# Nanobody swaps against CTP--molybdopterin cytidylyltransferase

A glutamate projects from a helix at this site on CTP--molybdopterin cytidylyltransferase from a Gammaproteobacteria bacterium, with a loop and a strand alongside. Nothing here is measured in the lab: both the structures and the effect of each swap are computed predictions.

Target: MTTTGALLLAAGKSRRFGGDKRAARLPSGTTVAAETLHHLSAAFDAVHVVLRENDSDAFIESLTIEAPNAGFSRCQDAHLGMGHSLAHGVAQVVNWDCLAVCLADMPFIQARTYRQLIEAFKAEASSGAILVPTYQSKRGHPVLFGSEHFPAMQLLQGDEGAKTLLEAQANNVHFVEINDAAILRDIDQPTDLLSTAKRD

Starting nanobody: QVQLAETGGGLVQPGGARTLSCAASESISSFSTMGWYRQAPGKPRELVAEIISNGSTFYGDSLKGRFTISRDNAANTVNLQMNNLAPEDTALYYCNARRWVDNLRLSYWGQGTQVTVSS

This is the structural model for those sequences.
């Protein structure tokens, strides 16, 4: 059994949003993080959510109902940067064969796009592969990593996430063009809550 | 190794009532959250009710007012009272228990007990 899982980084800051953007409501009535988790749960074999150290029980339960089988952990060092959150999260899922680094502020990526990326990764047939989606030649999310990279990912620090790893592993990076602009669309300010993308 | 055992399922007439009980192999006070989920054939598993350690309760959207979750510390069980049952309540009902060990949330599931509502 090959496990391809979504590692959802939900411990990031809401610097320009004027509140916790993970809990902001979309026109559908669901929250940004809950909608993101909904699509991940529909596509991946497993989901693990990385939370802030002090996230409330109410917030955590709002996510749990979208993915009752998801794993959850709190990252004490999340304030030090995305690299710390990612390293913490990978340590919880070392038994996976592939992980997708997913961001909680990207609710518009649909399950069908995630499935397309999972299928593209499986076609590489390599635990050393890295898959980077692109839309109109711009790099998007999520990036998928084979299990060979998990030891190095557990050592990440700082604000740049996996950037240094991607540079070091350029020969293992495979770009896949995706016809979905949502892979570039995060929520950064309140006006971003509106979407014209087709919902599946 | 935590084990959860559901009892109380079976056949119920429309409009009827039933109480499900979940017994735990450890003290129910050791869990931060205990609750009930259900899964009908061809549908995803959904929240029915949960109770957290401070006594607060949460219910699934479609179930409000008909179902009540409670903790019985003396029996070491978490119970689900279901009233005014309808065919759409037919499902396999699972007990769930969760607790934090350091920064990791552990989750445990029972095997489930079937509730079938028919005329």
């Amino acid at each position: 059994m090959t496990t391809t899982g979504a590692l959802l980084l939900a411990a990031g800051k809401s610097r320009r949003f004027g509140g916790d953007k993970r809990a902001a409501r979309l026109p559908s009535g669901t929250t940004v993080a809950a909608e993101t988790l909904h699509h991940l749960s529909a596509a991946f074999d497993a989901v693990h959510v990385v939370l802030r150290e002090n996230d409330s029980d109410a917030f955590i339960e709002s996510l749990t109902i979208e993915a009752p089988n998801a794993g959850f952990s709190r990252c004490q060092d999340a304030h030090l940067g995305m690299g710390h959150s990612l390293a913490h999260g990978v340590a919880q899922v070392v038994n996976w064969d592939c992980l997708a680094v997913c961001l909680a502020d990207m609710p518009f990526i649909q399950a069908r796009t995630y499935r397309q990326l999972i299928e593209a990764f499986k076609a590489e047939a390599s635990s050393g592969a890295i898959l980077v989606p692109t839309y109109q030649s711009k790099r998007g999310h999520p990036v998928l990593f084979g299990s060979e990279h998990f030891p190095a990912m557990q050592l990440l620090q700082g604000d740049e996430g996996a950037k240094t790893l991607l540079e070091a592993q350029a020969n293992n990076v495979h770009f896949v063009e995706i016809n979905d602009a949502a892979i570039l669309r995060d929520i950064d300010q309140p006006t971003d809550l509106l979407s014209t993308a087709k919902r599946d | 190794q935590v084990q959860l055992a559901e009892t109380g399922g079976g056949l119920v007439q429309p409009g009827g009532a039933r109480t499900l009980s979940c017994a735990a192999s450890e003290s129910i006070s050791s869990f931060s959250t205990m609750g009930w989920y259900r899964q009908a054939p061809g549908k995803p598993r959904e929240l029915v009710a949960e109770i957290i350690s401070n006594g607060s309760t949460f219910y699934g959207d479609s179930l409000k007012g008909r179902f009540t979750i409670s903790r019985d510390n003396a029996a070491n069980t978490v119970n689900l009272q279901m009233n005014n049952l309808a065919p759409e309540d037919t499902a396999l009902y699972y007990c769930n228990a969760r607790r934090w060990v350091d920064n990791l949330r552990l989750s445990y599931w029972g095997q489930g007990t079937q509730v079938t509502v028919s005329s």

Numbering is sequential along each chain, and "the template" is the best design so far. At the start, the target's glutamate, Glu61, forms salt bridges with binder Arg98 and Arg105 and lies near binder Glu50. CDR3 runs along the target strand from Phe72 to Arg74, while the framework meets target Ile65, Pro68 and Asn69.

1. The T33A variant is predicted to bind about as strongly as the starting design. In CDR1, threonine and the smaller alanine both only graze target Glu61, so little changes. The template stays.

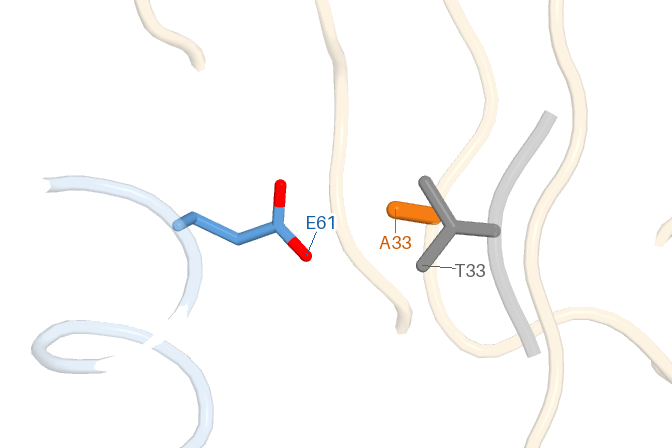
T33A beside target Glu61, with the old side chain gray, the new one orange and the target blue. Here and below, any dashes link polar atoms that lie close in one sampled model; the discussion ignores those that don't recur across predictions.

2. According to the structural model, W100F with R105I greatly decreases binding. In CDR3, Trp100 rests against target Ile60, Phe72, Ser73 and Arg74, while binder Arg105 pairs with target Glu61 and hydrogen-bonds to Thr64. The variant has no reliable pose. The smaller ring, the lost charge or both could be responsible.

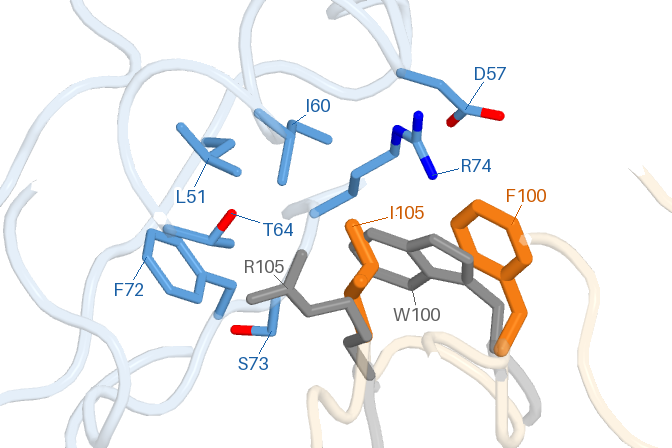
W100F and R105I with target Ile60, Thr64 and Phe72 to Arg74.

3. Once F58D and N103G are made, the predicted interaction is severely undermined. Phe58 in CDR2 has no stable contact in this template, and Asn103 in CDR3 shares a backbone hydrogen bond with target Arg74. The variant cannot be placed confidently. Glycine may loosen the loop, or the acidic target helix may repel aspartate.

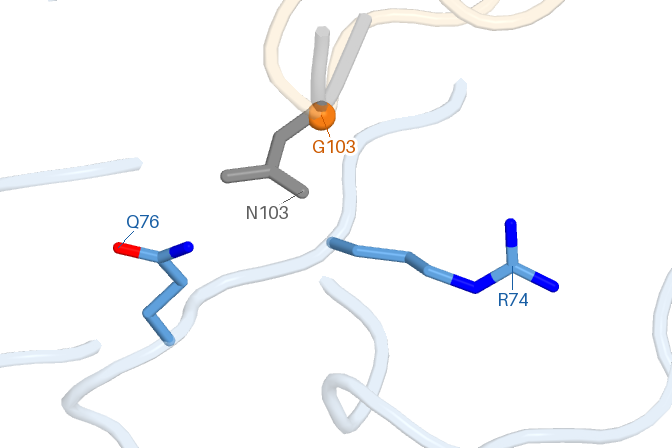
N103G with target Arg74 and Gln76.

4. The variant with W100Y and N103D is expected to bind far less strongly. Both original CDR3 residues lie against the target strand, and no dependable pose remains without them. Tyrosine covers less surface than tryptophan and aspartate adds a charge, but their effects cannot be separated.

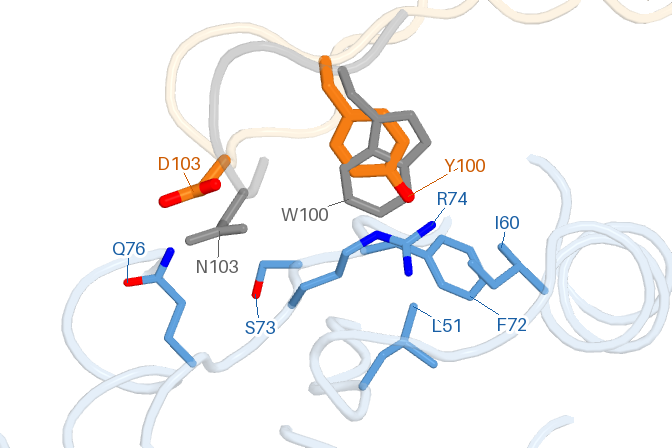
W100Y and N103D laid onto the earlier pose, with target Ile60, Phe72 to Arg74 and Gln76.

5. According to the model, I52V with S107T increases binding. In CDR2, Ile52 has no lasting contact, whereas Val52 settles against target Asp57, Ala58 and Glu61. CDR3 position 107 makes no steady contact either way. Binder Phe58 now reaches target Ser62, and binder Arg98 and Trp100 gain hydrogen bonds to the target's Pro68 backbone and Asp57, respectively, although framework Trp109 leaves Pro68. The shorter valine may let the helix sit closer, but neither swap is tested alone. Both enter the template.

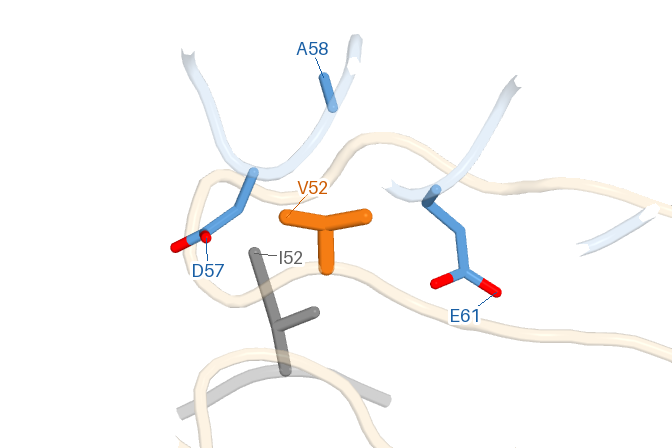
I52V with target Asp57, Ala58 and Glu61.

6. Once N103I is made, the modelled interaction is about the same as in the template. Isoleucine loses asparagine's packing against target Arg74 but keeps the backbone hydrogen bond, which needs no side-chain amide. The swap is not kept.

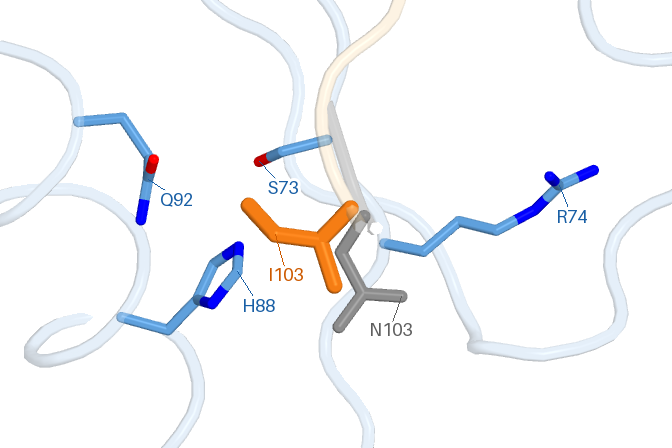
N103I with target Ser73, Arg74, His88 and Gln92.

7. The F58P variant is predicted to bind about as strongly as the template. Proline gives up the ring's contacts with target Glu61, Ser62 and Ile65, and binder Val52 loses some packing. Framework Trp109 engages target Pro68 and Asn69 again, which may compensate. The template stays.

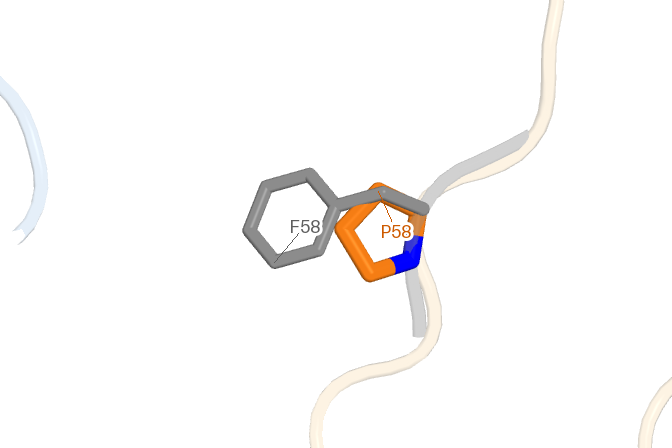
F58P, with the old binder laid onto the new pose and no target residue near enough to draw.

8. According to the model, V52A with N103A leaves binding essentially unaffected. Binder Ala52 loses valine's hold on the helix, while binder Ala103 keeps both the packing and the backbone bond with target Arg74. Framework Trp109 again returns to the target loop, possibly offsetting the loss. Neither swap is kept.

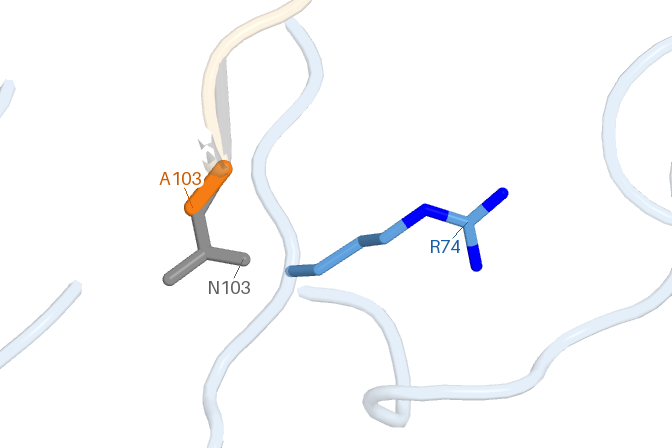
N103A with target Arg74.

9. With E50L and S53K, the predicted interaction is roughly preserved. In CDR2, Leu50 removes a like charge beside target Glu61 but hardly touches that residue, and Lys53 loses serine's faint contact with target Asp57. Relieving the repulsion brings no evident gain in this pairing, and the template stays.

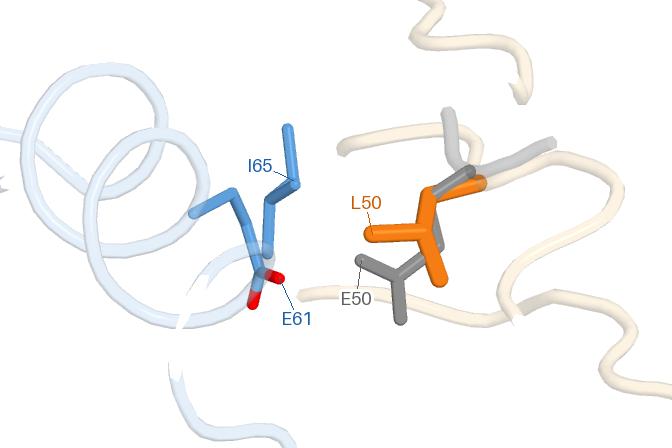
E50L with target Glu61 and Ile65.

10. The L104R variant is predicted to bind less strongly. Leu104 in CDR3 only brushes target His48, Phe72, Ser73 and Gln92, whereas arginine hydrogen-bonds to Gln92, including its backbone. Binder Val52 and Phe58 lose some helix contacts, but similar losses are tolerated in variants 7 and 8, so the contacts do not clearly explain the decline.

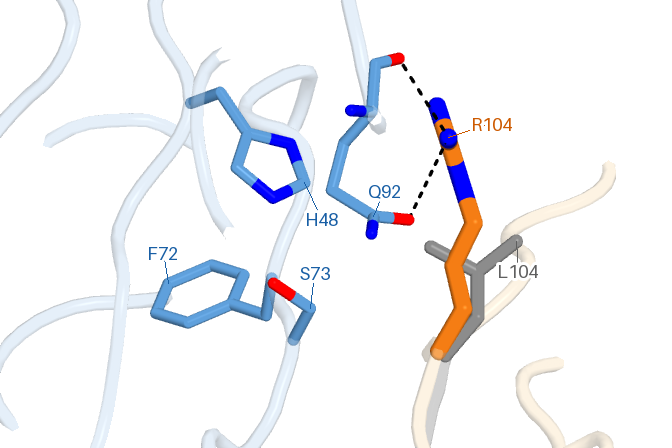
L104R with target His48, Phe72, Ser73 and Gln92.

11. According to the model, T33A on the current template increases binding. Binder Thr33 now sits against target Glu61, and alanine keeps that contact. The contacts show no reason for the gain, though a smaller side chain may suit the closer fit. A swap that is neutral in variant 1 thus helps in a new background, and it joins the template.

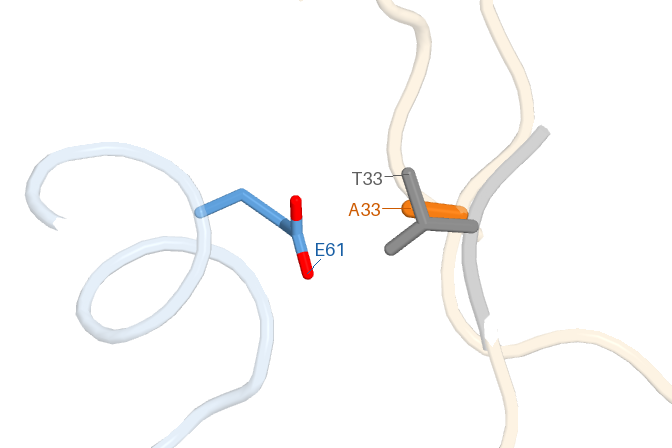
T33A with target Glu61.

12. Once W100D and R105F are made, the predicted interaction is badly undermined, with no trustworthy pose. Aspartate replaces the broad ring that covers target Leu51, Ile60 and the strand, and phenylalanine cannot reproduce arginine's salt bridge to target Glu61. As in variant 2, either loss could be decisive.

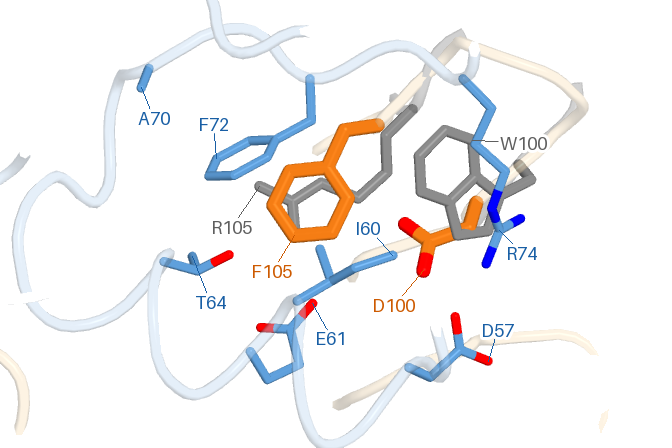
W100D and R105F laid onto the earlier pose, with target Asp57, Ile60, Glu61, Thr64 and Phe72.

13. The variant with F58D and N103S is expected to bind far less strongly. Binder Ser103 keeps the contacts with target Arg74. Binder Asp58, however, only skims target Ile65, and binder Ser32, Ala33 and Val52 lose helix contacts. Since position 103 tolerates other swaps, a negative charge near the acidic helix is the likelier cause, though it is not isolated.

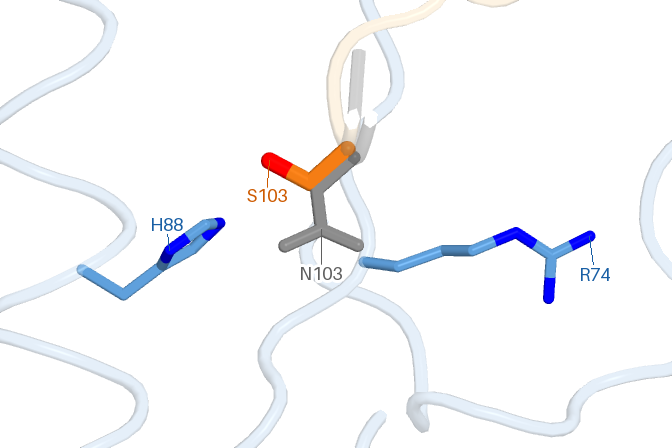
N103S with target Arg74 and His88.

14. According to the model, S32K with F58N sharply decreases binding. In CDR1, Lys32 turns serine's packing against target Asp57 into a salt bridge, but binder Asn58 leaves the helix, and binder Ala33 and Val52 lose contacts. Proline is tolerated at position 58 in variant 7, so the missing ring may not be the whole explanation. Asparagine's polarity or lysine's bulk could disturb the fit.

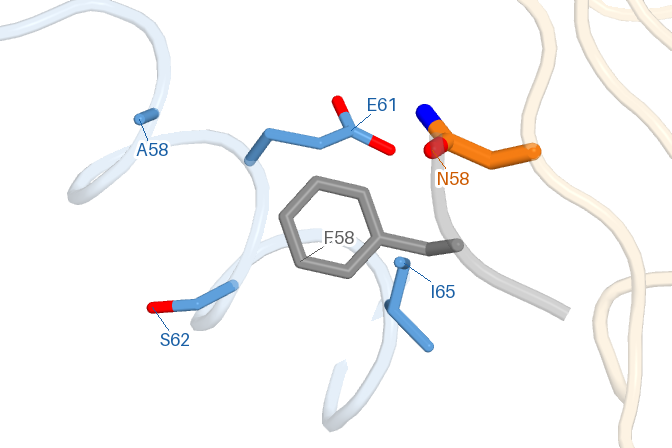
F58N with target Ala58, Glu61, Ser62 and Ile65.

15. Once S56T and R99Q are made, the predicted interaction is strengthened. In CDR2, Ser56 scarcely reaches target Ala58, whereas threonine, with its extra methyl group, packs against it. CDR3 position 99 has no steady contact before or after, and binder Arg98 loses its packing against target Thr64. The new contact is a plausible cause, but the gain belongs to the pair, and both are kept.

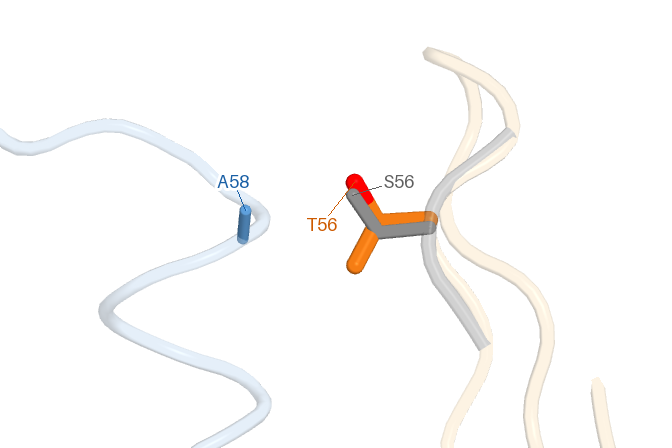
S56T with target Ala58.

Variant 15 is the best design overall. It carries T33A, I52V, S56T, R99Q and S107T, has a confidently modelled interface and is predicted to bind far better than the start.

Final nanobody: QVQLAETGGGLVQPGGARTLSCAASESISSFSAMGWYRQAPGKPRELVAEIVSNGTTFYGDSLKGRFTISRDNAANTVNLQMNNLAPEDTALYYCNARQWVDNLRLTYWGQGTQVTVSS

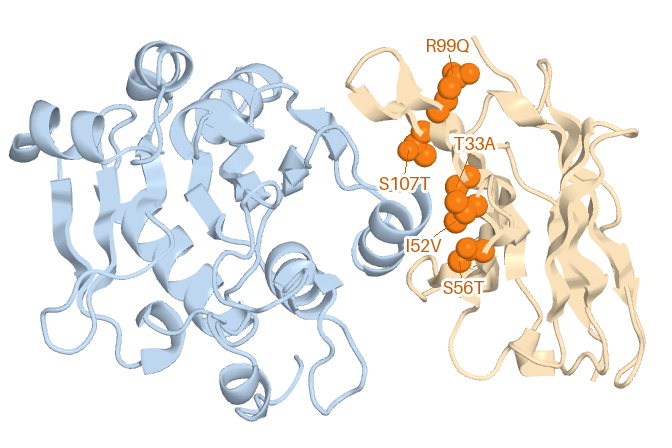
The final complex, with the target pale blue, the binder pale orange and side chains that differ from the start as orange spheres.

The predictions favor a binder whose CDR3 offers Arg98 and Arg105 to target Glu61 and lays the large ring of Trp100 between helix and strand. Binder position 103 bonds through its backbone and accepts isoleucine or alanine. Against the helix, the predictions favor compact side chains (binder Ser32, Ala33, Val52 and Thr56) and a nonpolar residue at binder position 58. Framework Tyr37 and Leu47 supply hydrophobic cover for target Pro68 and Ile65.

The predictions disfavor arginine at binder position 104 and, on the evidence of paired swaps only, aspartate or asparagine at 58 and replacement of Trp100 or Arg105. An added salt bridge or hydrogen bond does not by itself ensure better predicted binding.